The binder covers a largely helical face of an Arc-like DNA binding domain-containing protein from Eubacteriales, along with an adjoining loop. This surface mixes charged and polar side chains with hydrophobic ones.

Target sequence: MKPQQPEITVHLPEDLLRRMLYIAKTEGRTPNNQVILLLRNNTQYFERTHGKIPSEALRAIDITPYLVSGTETEKEKEAESHE

The starting antibody Fv: VH: EVKLEESGGGLVQPGGSMKLSCAASGFIDELPIMDWVRQSPEKGLEWVAEIFNKLLGGAIHYAESVKGRFTVSRDDSKSSVYLQMNSLRAEDTGIYYCSGYVFRYWGQGTLVTVSA VL: QVVLTQSPGIMSASPGEKVTITCSASSSVKIFYWFQQKPGTSPKLWIYSTSNLASGVPARFRGSGSGTSYSLTISRMEAEDAATYYCQQISRTTITFGGGTKLEIK

In silico complex, binder last:
């Protein structure tokens, strides 16, 4: 079976994207890891202020629409390197 | 794997000072929100201090019993959190734990004994 | 500061008995956790956000409560459940624990 990875595509204002990429480079992170860091921090803050998200609630969230095959991952990698 | 390890405990006289360290590994990039919790036979678990990570503004909170005497700090380049304890009292005796990601991860603790 | 009062301080239960540990808050709380601790080990998050079992916690455990009154219940006591249980509340700037309940097997 191919491993499946969750992805989400976002549309960013150009200025925000440039700033995020500059911050990532300055800190020695890939853009992907920069976004993961931000999501981890947002999650921590939410759980600190609202309590931990219940495991049953997490299991109920359908992530199937966000799963991509290894083939789509390879296509996205090619697009980043310019096609 | 996430790992927390406290150090710096030992014997100290009342009125003395001591600095505890908590070394963290396995956290990606930056330490999470970190807490210090102590434990004694008389009081059980007692929350001591909390420090938010820099991305969240670096807020610091203290239990009333230690405010003005203890200072929590962090050094993300060393993946470490510290607890500077001044004006120590007998009631500060206990095992001191560091905990991360809102009490999800715990170290093994370090013993602090405040005795003449 | 919110004070949490646990009851009882110590209790014994035989295998198969129902166990209830209570935790009373001096004022209403928003976020409420339970921890289990066995001698010589660090505390473990056991029940979070009042009623949710942490990973690996047996289904015989339940948490309930709201406002100022909270409880941890074991439907059928097992020997491995012998431990000290602590309640905890988390507020915006302060965090407090209850005094603990030592649960022994008979």
């Amino acid at each position: 079976m191919k491993p499946q990875q969750p992805e989400i595509t976002v549309h960013l204002p150009e200025d925000l994207l440039r700033r995020m990429l500059y911050i990532a480079k300055t800190e020695g992170r890939t853009p992907n890891n920069q976004v993961i860091l931000l999501l981890r921090n947002n999650t921590q803050y939410f759980e600190r202020t609202h309590g931990k998200i219940p495991s049953e609630a997490l299991r109920a969230i359908d992530i199937t629409p966000y799963l991509v095959s290894g083939t789509e991952t390879e296509k996205e990698k090619e697009a980043e390197s310019h096609e | 794997e996430v790992k927390l390890e406290e150090s710096g405990g030992g014997l100290v006289q009342p009125g003395g000072s001591m600095k505890l360290s908590c070394a963290a590994s396995g956290f990606i990039d930056e330490l999470p929100i970190m807490d210090w919790v102590r434990q004694s036979p008389e009081k059980g678990l007692e929350w001591v201090a909390e420090i938010f990570n820099k991305l969240l503004g670096g807020a610091i909170h203290y239990a009333e019993s230690v405010k003005g005497r203890f200072t929590v700090s962090r050094d993300d380049s060393k993946s470490s959190v510290y607890l500077q304890m001044n004006s120590l009292r007998a009631e500060d005796t206990g095992i001191y734990y560091c905990s991360g990601y809102v009490f999800r991860y715990w170290g093994q603790g370090t013993l602090v004994t405040v005795s003449a | 500061q919110v004070v949490l009062t646990q009851s009882p301080g110590i209790m014994s239960a035989s295998p198969g008995e129902k166990v209830t540990i209570t935790c009373s808050a001096s004022s209403s709380v928003k976020i409420f956790y339970w921890f289990q601790q066995k001698p010589g080990t660090s505390p473990k998050l056991w029940i979070y956000s009042t009623s949710n079992l942490a990973s690996g916690v047996p289904a015989r455990f339940r948490g309930s409560g709201s406002g100022t009154s909270y409880s941890l219940t074991i439907s059928r006591m097992e020997a491995e459940d012998a431990a000290t249980y602590y309640c905890q509340q988390i507020s915006r700037t302060t965090i407090t624990f209850g005094g603990g309940t030592k649960l022994e097997i008979k």

Binder residues carry HC or LC for heavy or light chain, numbered sequentially along each chain; unprefixed residues belong to the target. Every structure and outcome here comes from computation, and none has been checked by experiment. Each round edits the running best, initially the starting design.

## Round 1: HC 55 and HC 101

What happens with HC L55F and HC Y101P?

Prediction: The pair is computed to be unfavorable. HC L55 in CDR-H2 rests against L38 and N41, and HC Y101 in CDR-H3 against Q44. The variant has no reliable pose, so we cannot tell whether the bulkier phenylalanine or the backbone-restricting proline matters more. The starting design stays.

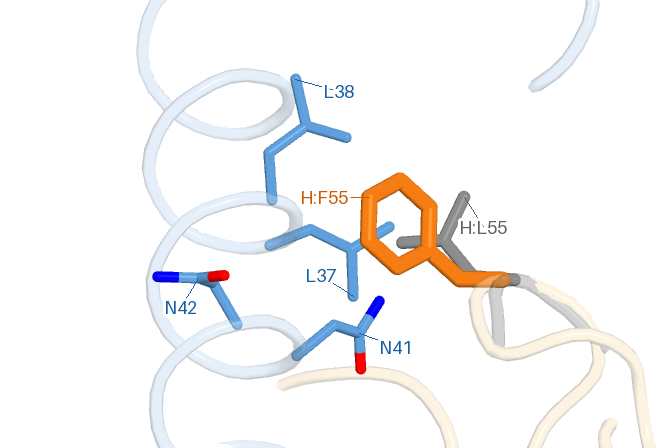
HC L55F near target L37, L38, N41 and N42, with the old side chain gray, the new one orange and the target blue. The close-ups each come from a single predicted structure, whose polar contacts are dashed; a bond that most other predictions lack is treated as absent in the text.

## Round 2: HC 101 and LC 30

What if HC Y101P comes with LC K30N instead?

Prediction: This is expected to reduce affinity, and is dropped. Again the model cannot place the binder with confidence. LC K30 in CDR-L1 has no stable contact to lose, so suspicion falls on the proline, which removes both the ring against Q44 and a backbone NH.

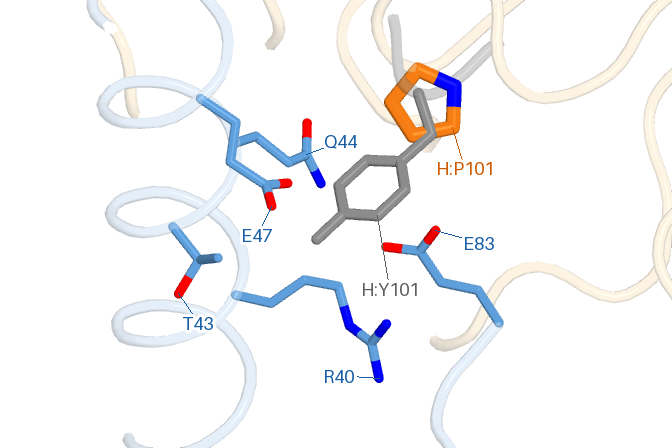
HC Y101P with target R40, T43, Q44 and E47.

## Round 3: HC 33 and HC 56

How do HC I33Q and HC L56T fare?

Prediction: They are computed to be strongly unfavorable. HC I33 in CDR-H1 lies against Q44 and R48, its backbone hydrogen-bonding to Q44, while HC L56 in CDR-H2 covers N41 and Y45. No dependable pose emerges, perhaps because even these polar residues favor hydrophobic cover. Neither edit is kept.

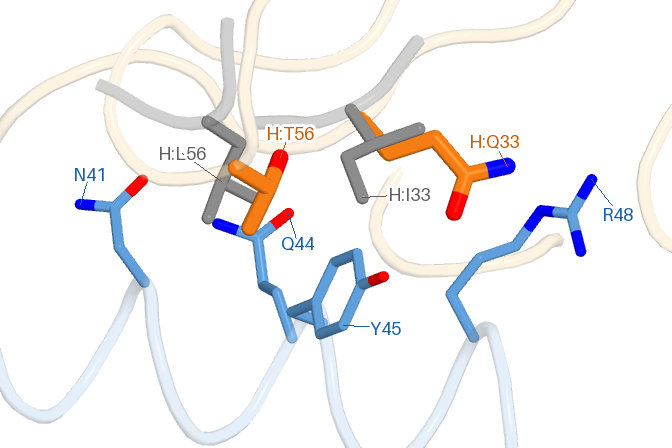
HC L56T and HC I33Q, laid onto the earlier pose, with target N41, Q44, Y45 and R48.

## Round 4: HC 29 and LC 33

What about HC D29K with LC Y33R?

Prediction: Affinity is expected to fall sharply, and the pair is discarded. HC D29 in CDR-H1 forms a salt bridge with R29, and LC Y33 in CDR-L1 hydrogen-bonds to the backbone of K52. The variant's pose is uncertain, but both edits would put positive charge beside positive charge, making repulsion plausible.

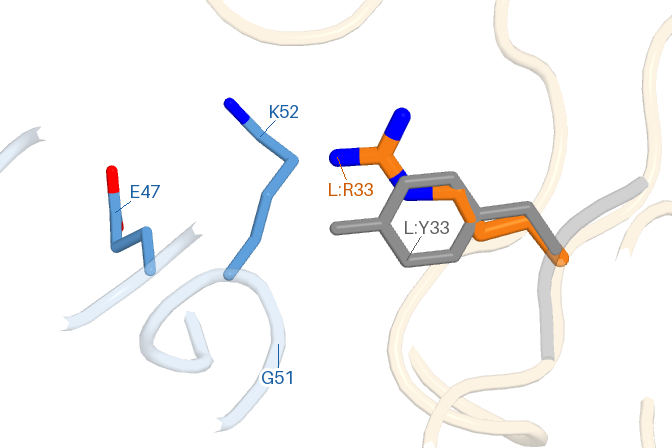
LC Y33R, laid onto the earlier pose, with target E47, G51 and K52.

## Round 5: HC 53 and LC 52

What comes of two aromatic edits, HC N53Y and LC N52F?

Prediction: The pair is computed to be roughly neutral. In CDR-H2, HC Y53 hydrogen-bonds to the backbone of N41 rather than its side chain, and lies against N41 and Q44. LC F52 in CDR-L2 touches P54, as the asparagine does. Salt bridges to R29 and E47 appear elsewhere, but HC L55 and HC L56 lose packing, possibly cancelling the gains. The starting design remains the running best.

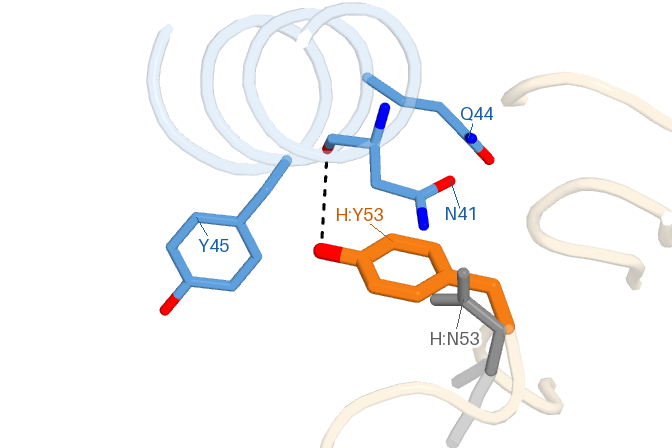
HC N53Y with target N41, Q44 and Y45.

## Round 6: HC 56 and LC 31

How does the design respond to HC L56N and LC I31L?

Prediction: A large reduction in affinity is expected, so neither is retained. No trustworthy pose is found. HC L56N again offers N41 and Y45 a smaller, polar partner, while LC I31L moves a branch point in the CDR-L1 side chain that fits against T49, H50 and G51. Either could be responsible.

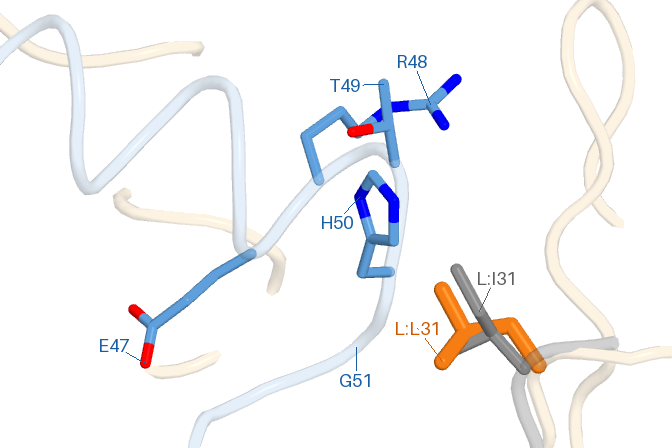
LC I31L, laid onto the earlier pose, with target R48, T49, H50 and G51.

## Round 7: HC 28 and HC 29

What do HC I28F and HC D29E do in CDR-H1?

Prediction: Together they are expected to enhance affinity. HC I28 reaches only R40, whereas the phenylalanine also spans N33, I36 and L37, probably burying more hydrophobic surface. The longer HC E29 keeps the R29 salt bridge and packs against R29 and L37. Elsewhere, HC E30 gains a hydrogen bond to N41 and HC R104 pairs with E47. Both edits enter the running best.

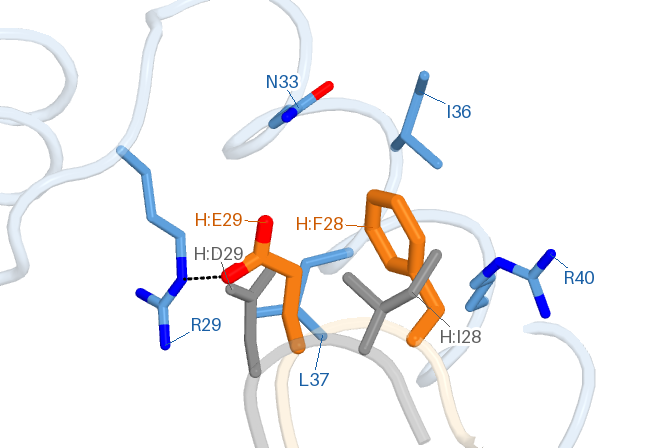
HC I28F and HC D29E with target R29, N33, I36, L37 and R40.

## Round 8: HC 32 and LC 91

Where do HC P32Q and LC S91K lead?

Prediction: The combination is computed to be highly unfavorable and is set aside. HC P32 only grazes Q44, and LC S91 in CDR-L3 bonds to R48 through its backbone. These contacts explain little, and the variant has no clear pose. Losing proline may loosen CDR-H1, or lysine may repel R48.

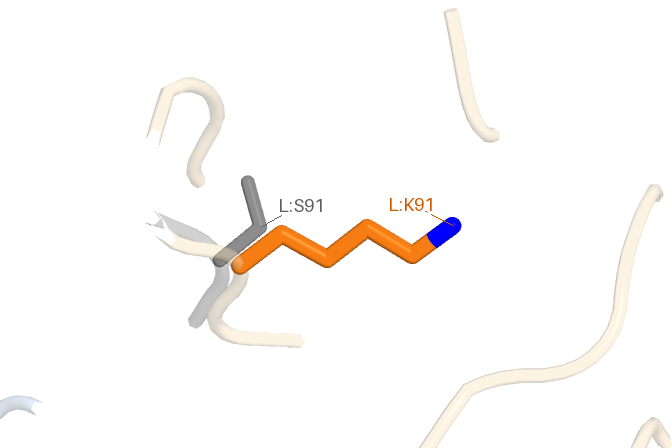
LC S91K, with no target residue close enough to draw.

## Round 9: HC 54 and HC 104

What follows from HC K54Y and HC R104D?

Prediction: This pair is computed to be favorable. HC R104 in CDR-H3 pairs with E47 but also sits near the like-charged K52. Aspartate gives up E47 and forms a salt bridge with K52, plausibly turning repulsion into attraction. HC 54 in CDR-H2 has no lasting contact either way, though it may contribute. The HC Y101 backbone gains a bond to K52, while HC E30 and HC I33 lose hydrogen bonds. Both edits carry forward.

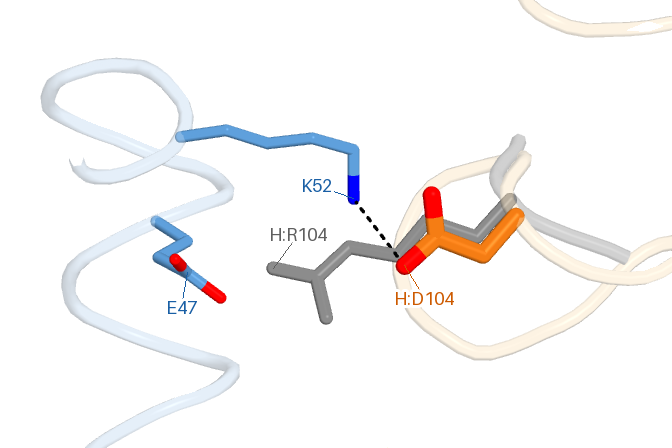
HC R104D with target E47 and K52.

## Round 10: HC 30 and LC 48

What is the effect of HC E30M with LC Y48F?

Prediction: Enhanced affinity is expected. HC E30 in CDR-H1 now has no consistent contact, and methionine adds hydrophobic packing on L37. Framework residue LC F48 loses the tyrosine's hydrogen bonds to S55 but stays against K52 and P54, suggesting the hydroxyl is dispensable. HC I33 also regains its bond to Q44. The running best takes both edits.

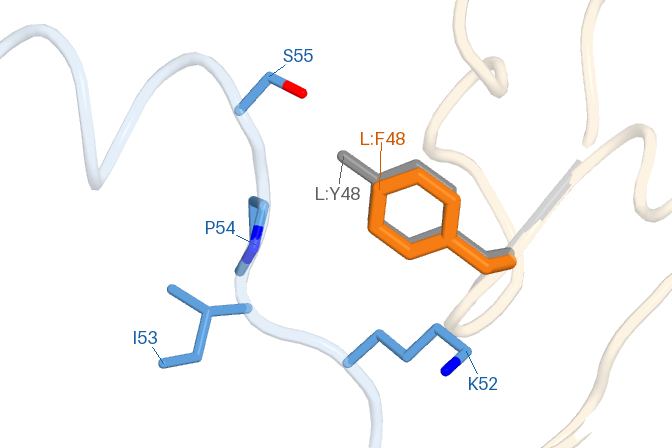
LC Y48F with target K52, I53, P54 and S55.

## Round 11: HC 55 and LC 33

How does HC L55F do alongside LC Y33L?

Prediction: Affinity is expected to drop steeply. HC L55 by now touches L37, L38 and N41, but phenylalanine keeps only L37. LC L33 loses both the hydrogen bond and the packing at K52. HC F28 also slips off N33, I36 and L37, so the disruption appears to spread. The running best stands.

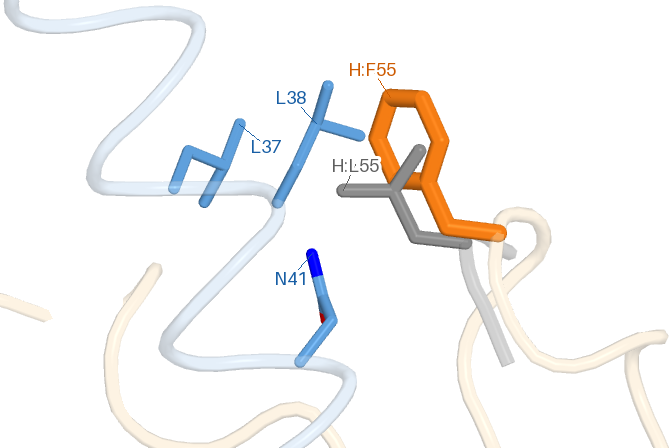
HC L55F with target L37, L38 and N41.

## Round 12: HC 28 and LC 48

What happens on introducing HC F28G and LC F48L?

Prediction: The edits are computed to be unfavorable and are left behind. Glycine abandons the whole patch from N33 to R40, and HC E29 loses L37. LC L48 still reaches K52 but not P54. Both positions probably benefit from a ring's broad surface.

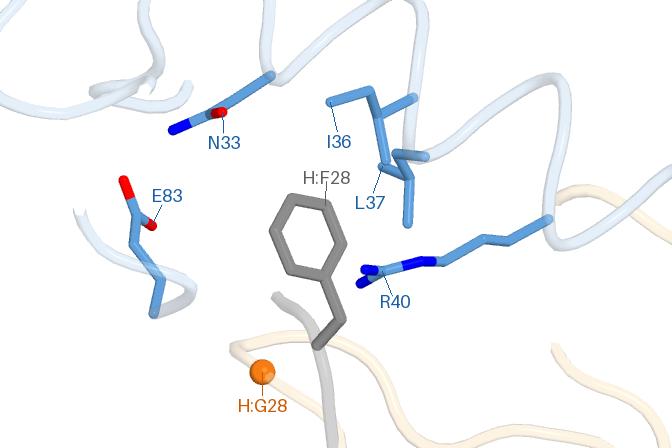
HC F28G with target N33, I36, L37 and R40.

## Round 13: HC 101 and LC 95

What about HC Y101A with LC I95T?

Prediction: This variant is expected to reduce affinity. Alanine preserves the backbone bond to K52 but no longer reaches Q44, and LC T95 in CDR-L3 loses a faint contact with R48. HC F28 also sheds much of its packing. Alongside the proline variants, this suggests that the tyrosine ring is useful. Neither edit stays.

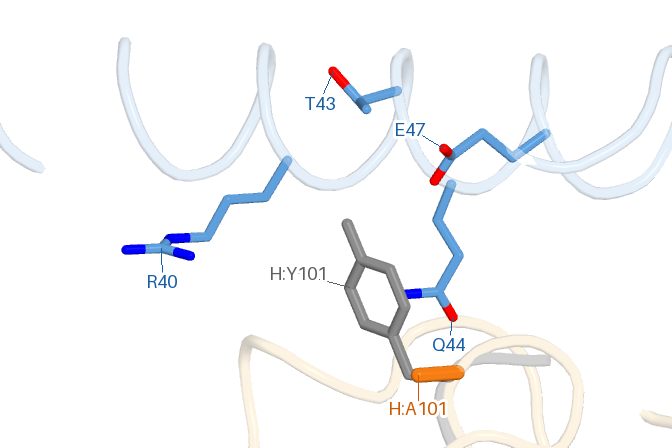
HC Y101A with target R40, T43, Q44 and E47.

## Round 14: HC 50 and HC 55

How do HC E50Y and HC L55H play out in CDR-H2?

Prediction: Computation rates them as very unfavorable. HC Y50 still lies against R48 but cannot form the glutamate's salt bridge, and histidine at HC 55 loses L38. HC D35 picks up a salt bridge to R48, apparently too little compensation, especially as HC M30 leaves L37. The running best is unchanged.

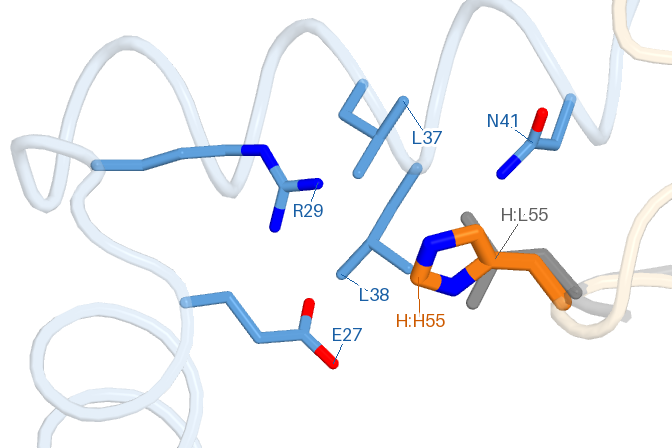
HC L55H with target R29, L37, L38 and N41.

## Round 15: HC 56 and LC 90

What results from HC L56Y and LC I90E?

Prediction: They are expected to reduce affinity greatly, and are rejected. HC Y56 keeps the leucine's contacts and adds hydrogen bonds to the backbone of N41 and N42. However, LC E90 in CDR-L3 only brushes R48, where isoleucine packs, and HC E29 and HC L55 lose L37. An acid near arginine may cost more than it returns if no salt bridge forms.

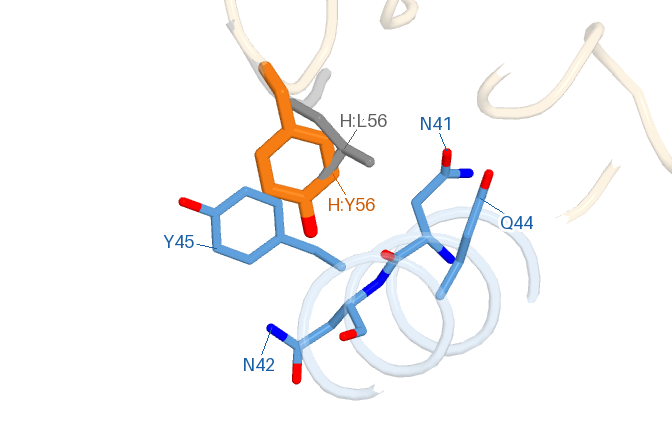
HC L56Y with target N41, N42, Q44 and Y45.

## Round 16: HC 28 and HC 54

What do the charged edits HC F28D and HC Y54R bring?

Prediction: The outcome is computed to be unfavorable. HC D28 trades broad packing for a salt bridge with R40. HC R54 pairs with E27 but approaches the like-charged R29, where tyrosine only skims both. The new bridges seem not to repay the lost packing and added repulsion, and neither edit is adopted.

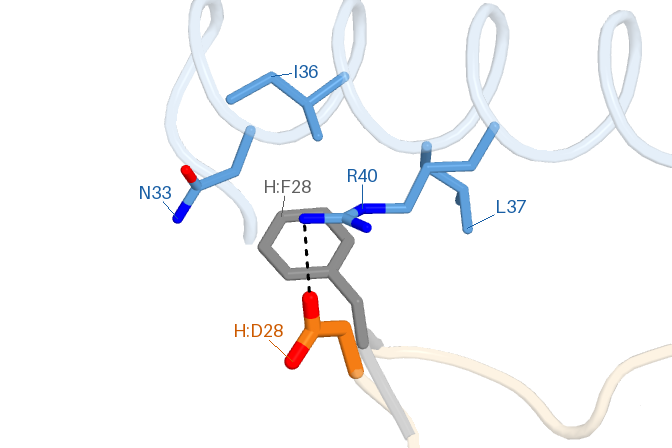
HC F28D with target N33, I36, L37 and R40.

## Round 17: HC 28 and LC 31

How do HC F28H and LC I31H compare with the running best?

Prediction: Reduced affinity is expected. The smaller, more polar ring of HC H28 makes only glancing contact with R40, and HC E29 loses L37. LC H31 keeps H50 and G51 but exchanges packing on T49 for a hydrogen bond to its backbone. A ring alone seems insufficient at HC 28, and both edits are dropped.

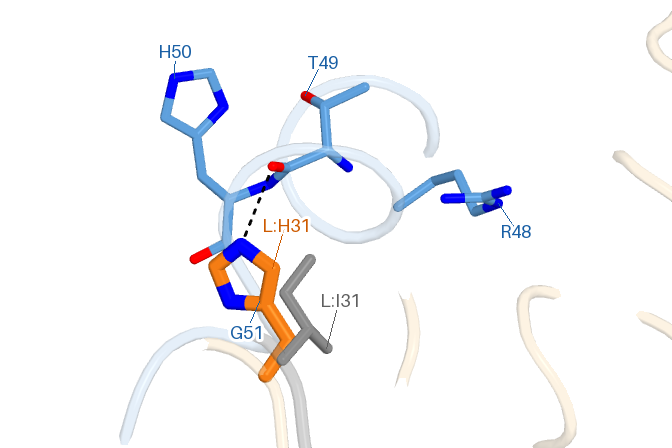
LC I31H with target R48, T49, H50 and G51.

## What the target wants

The overall best design comes from round 10 and carries HC I28F, HC D29E, HC E30M, HC K54Y, HC R104D and LC Y48F. It is computed to be far more favorable than the start, with moderate confidence in its interface.

Final sequence: VH: EVKLEESGGGLVQPGGSMKLSCAASGFFEMLPIMDWVRQSPEKGLEWVAEIFNYLLGGAIHYAESVKGRFTVSRDDSKSSVYLQMNSLRAEDTGIYYCSGYVFDYWGQGTLVTVSA VL: QVVLTQSPGIMSASPGEKVTITCSASSSVKIFYWFQQKPGTSPKLWIFSTSNLASGVPARFRGSGSGTSYSLTISRMEAEDAATYYCQQISRTTITFGGGTKLEIK

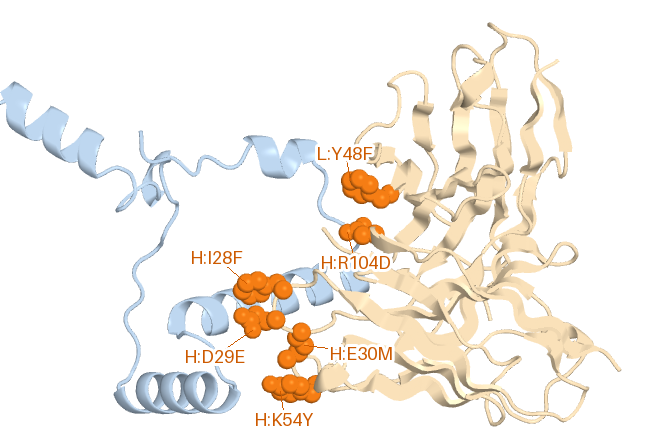
The whole final complex, target pale blue and binder pale orange, with side chains that differ from the start as orange spheres.

Because edits come in pairs, preferences at single positions are inferences. The predictions favor hydrophobic cover around L37, from HC F28, HC M30 and HC L55, and acids that actually pair with the target's bases: HC E29 with R29, HC E50 with R48 and HC D104 with K52.

Along the helix, they favor HC I33 and HC Y101 against Q44, HC L56 against Y45, and LC I90 against R48. The adjoining loop is best served by LC I31 at G51, LC Y33 bonding to the K52 backbone, and an aromatic LC 48 over P54.

They argue against small or polar residues at HC 28, rings at HC 55, proline at HC 101, positive charge beside R29 or K52, and giving up hydrophobic packing for extra polar bonds.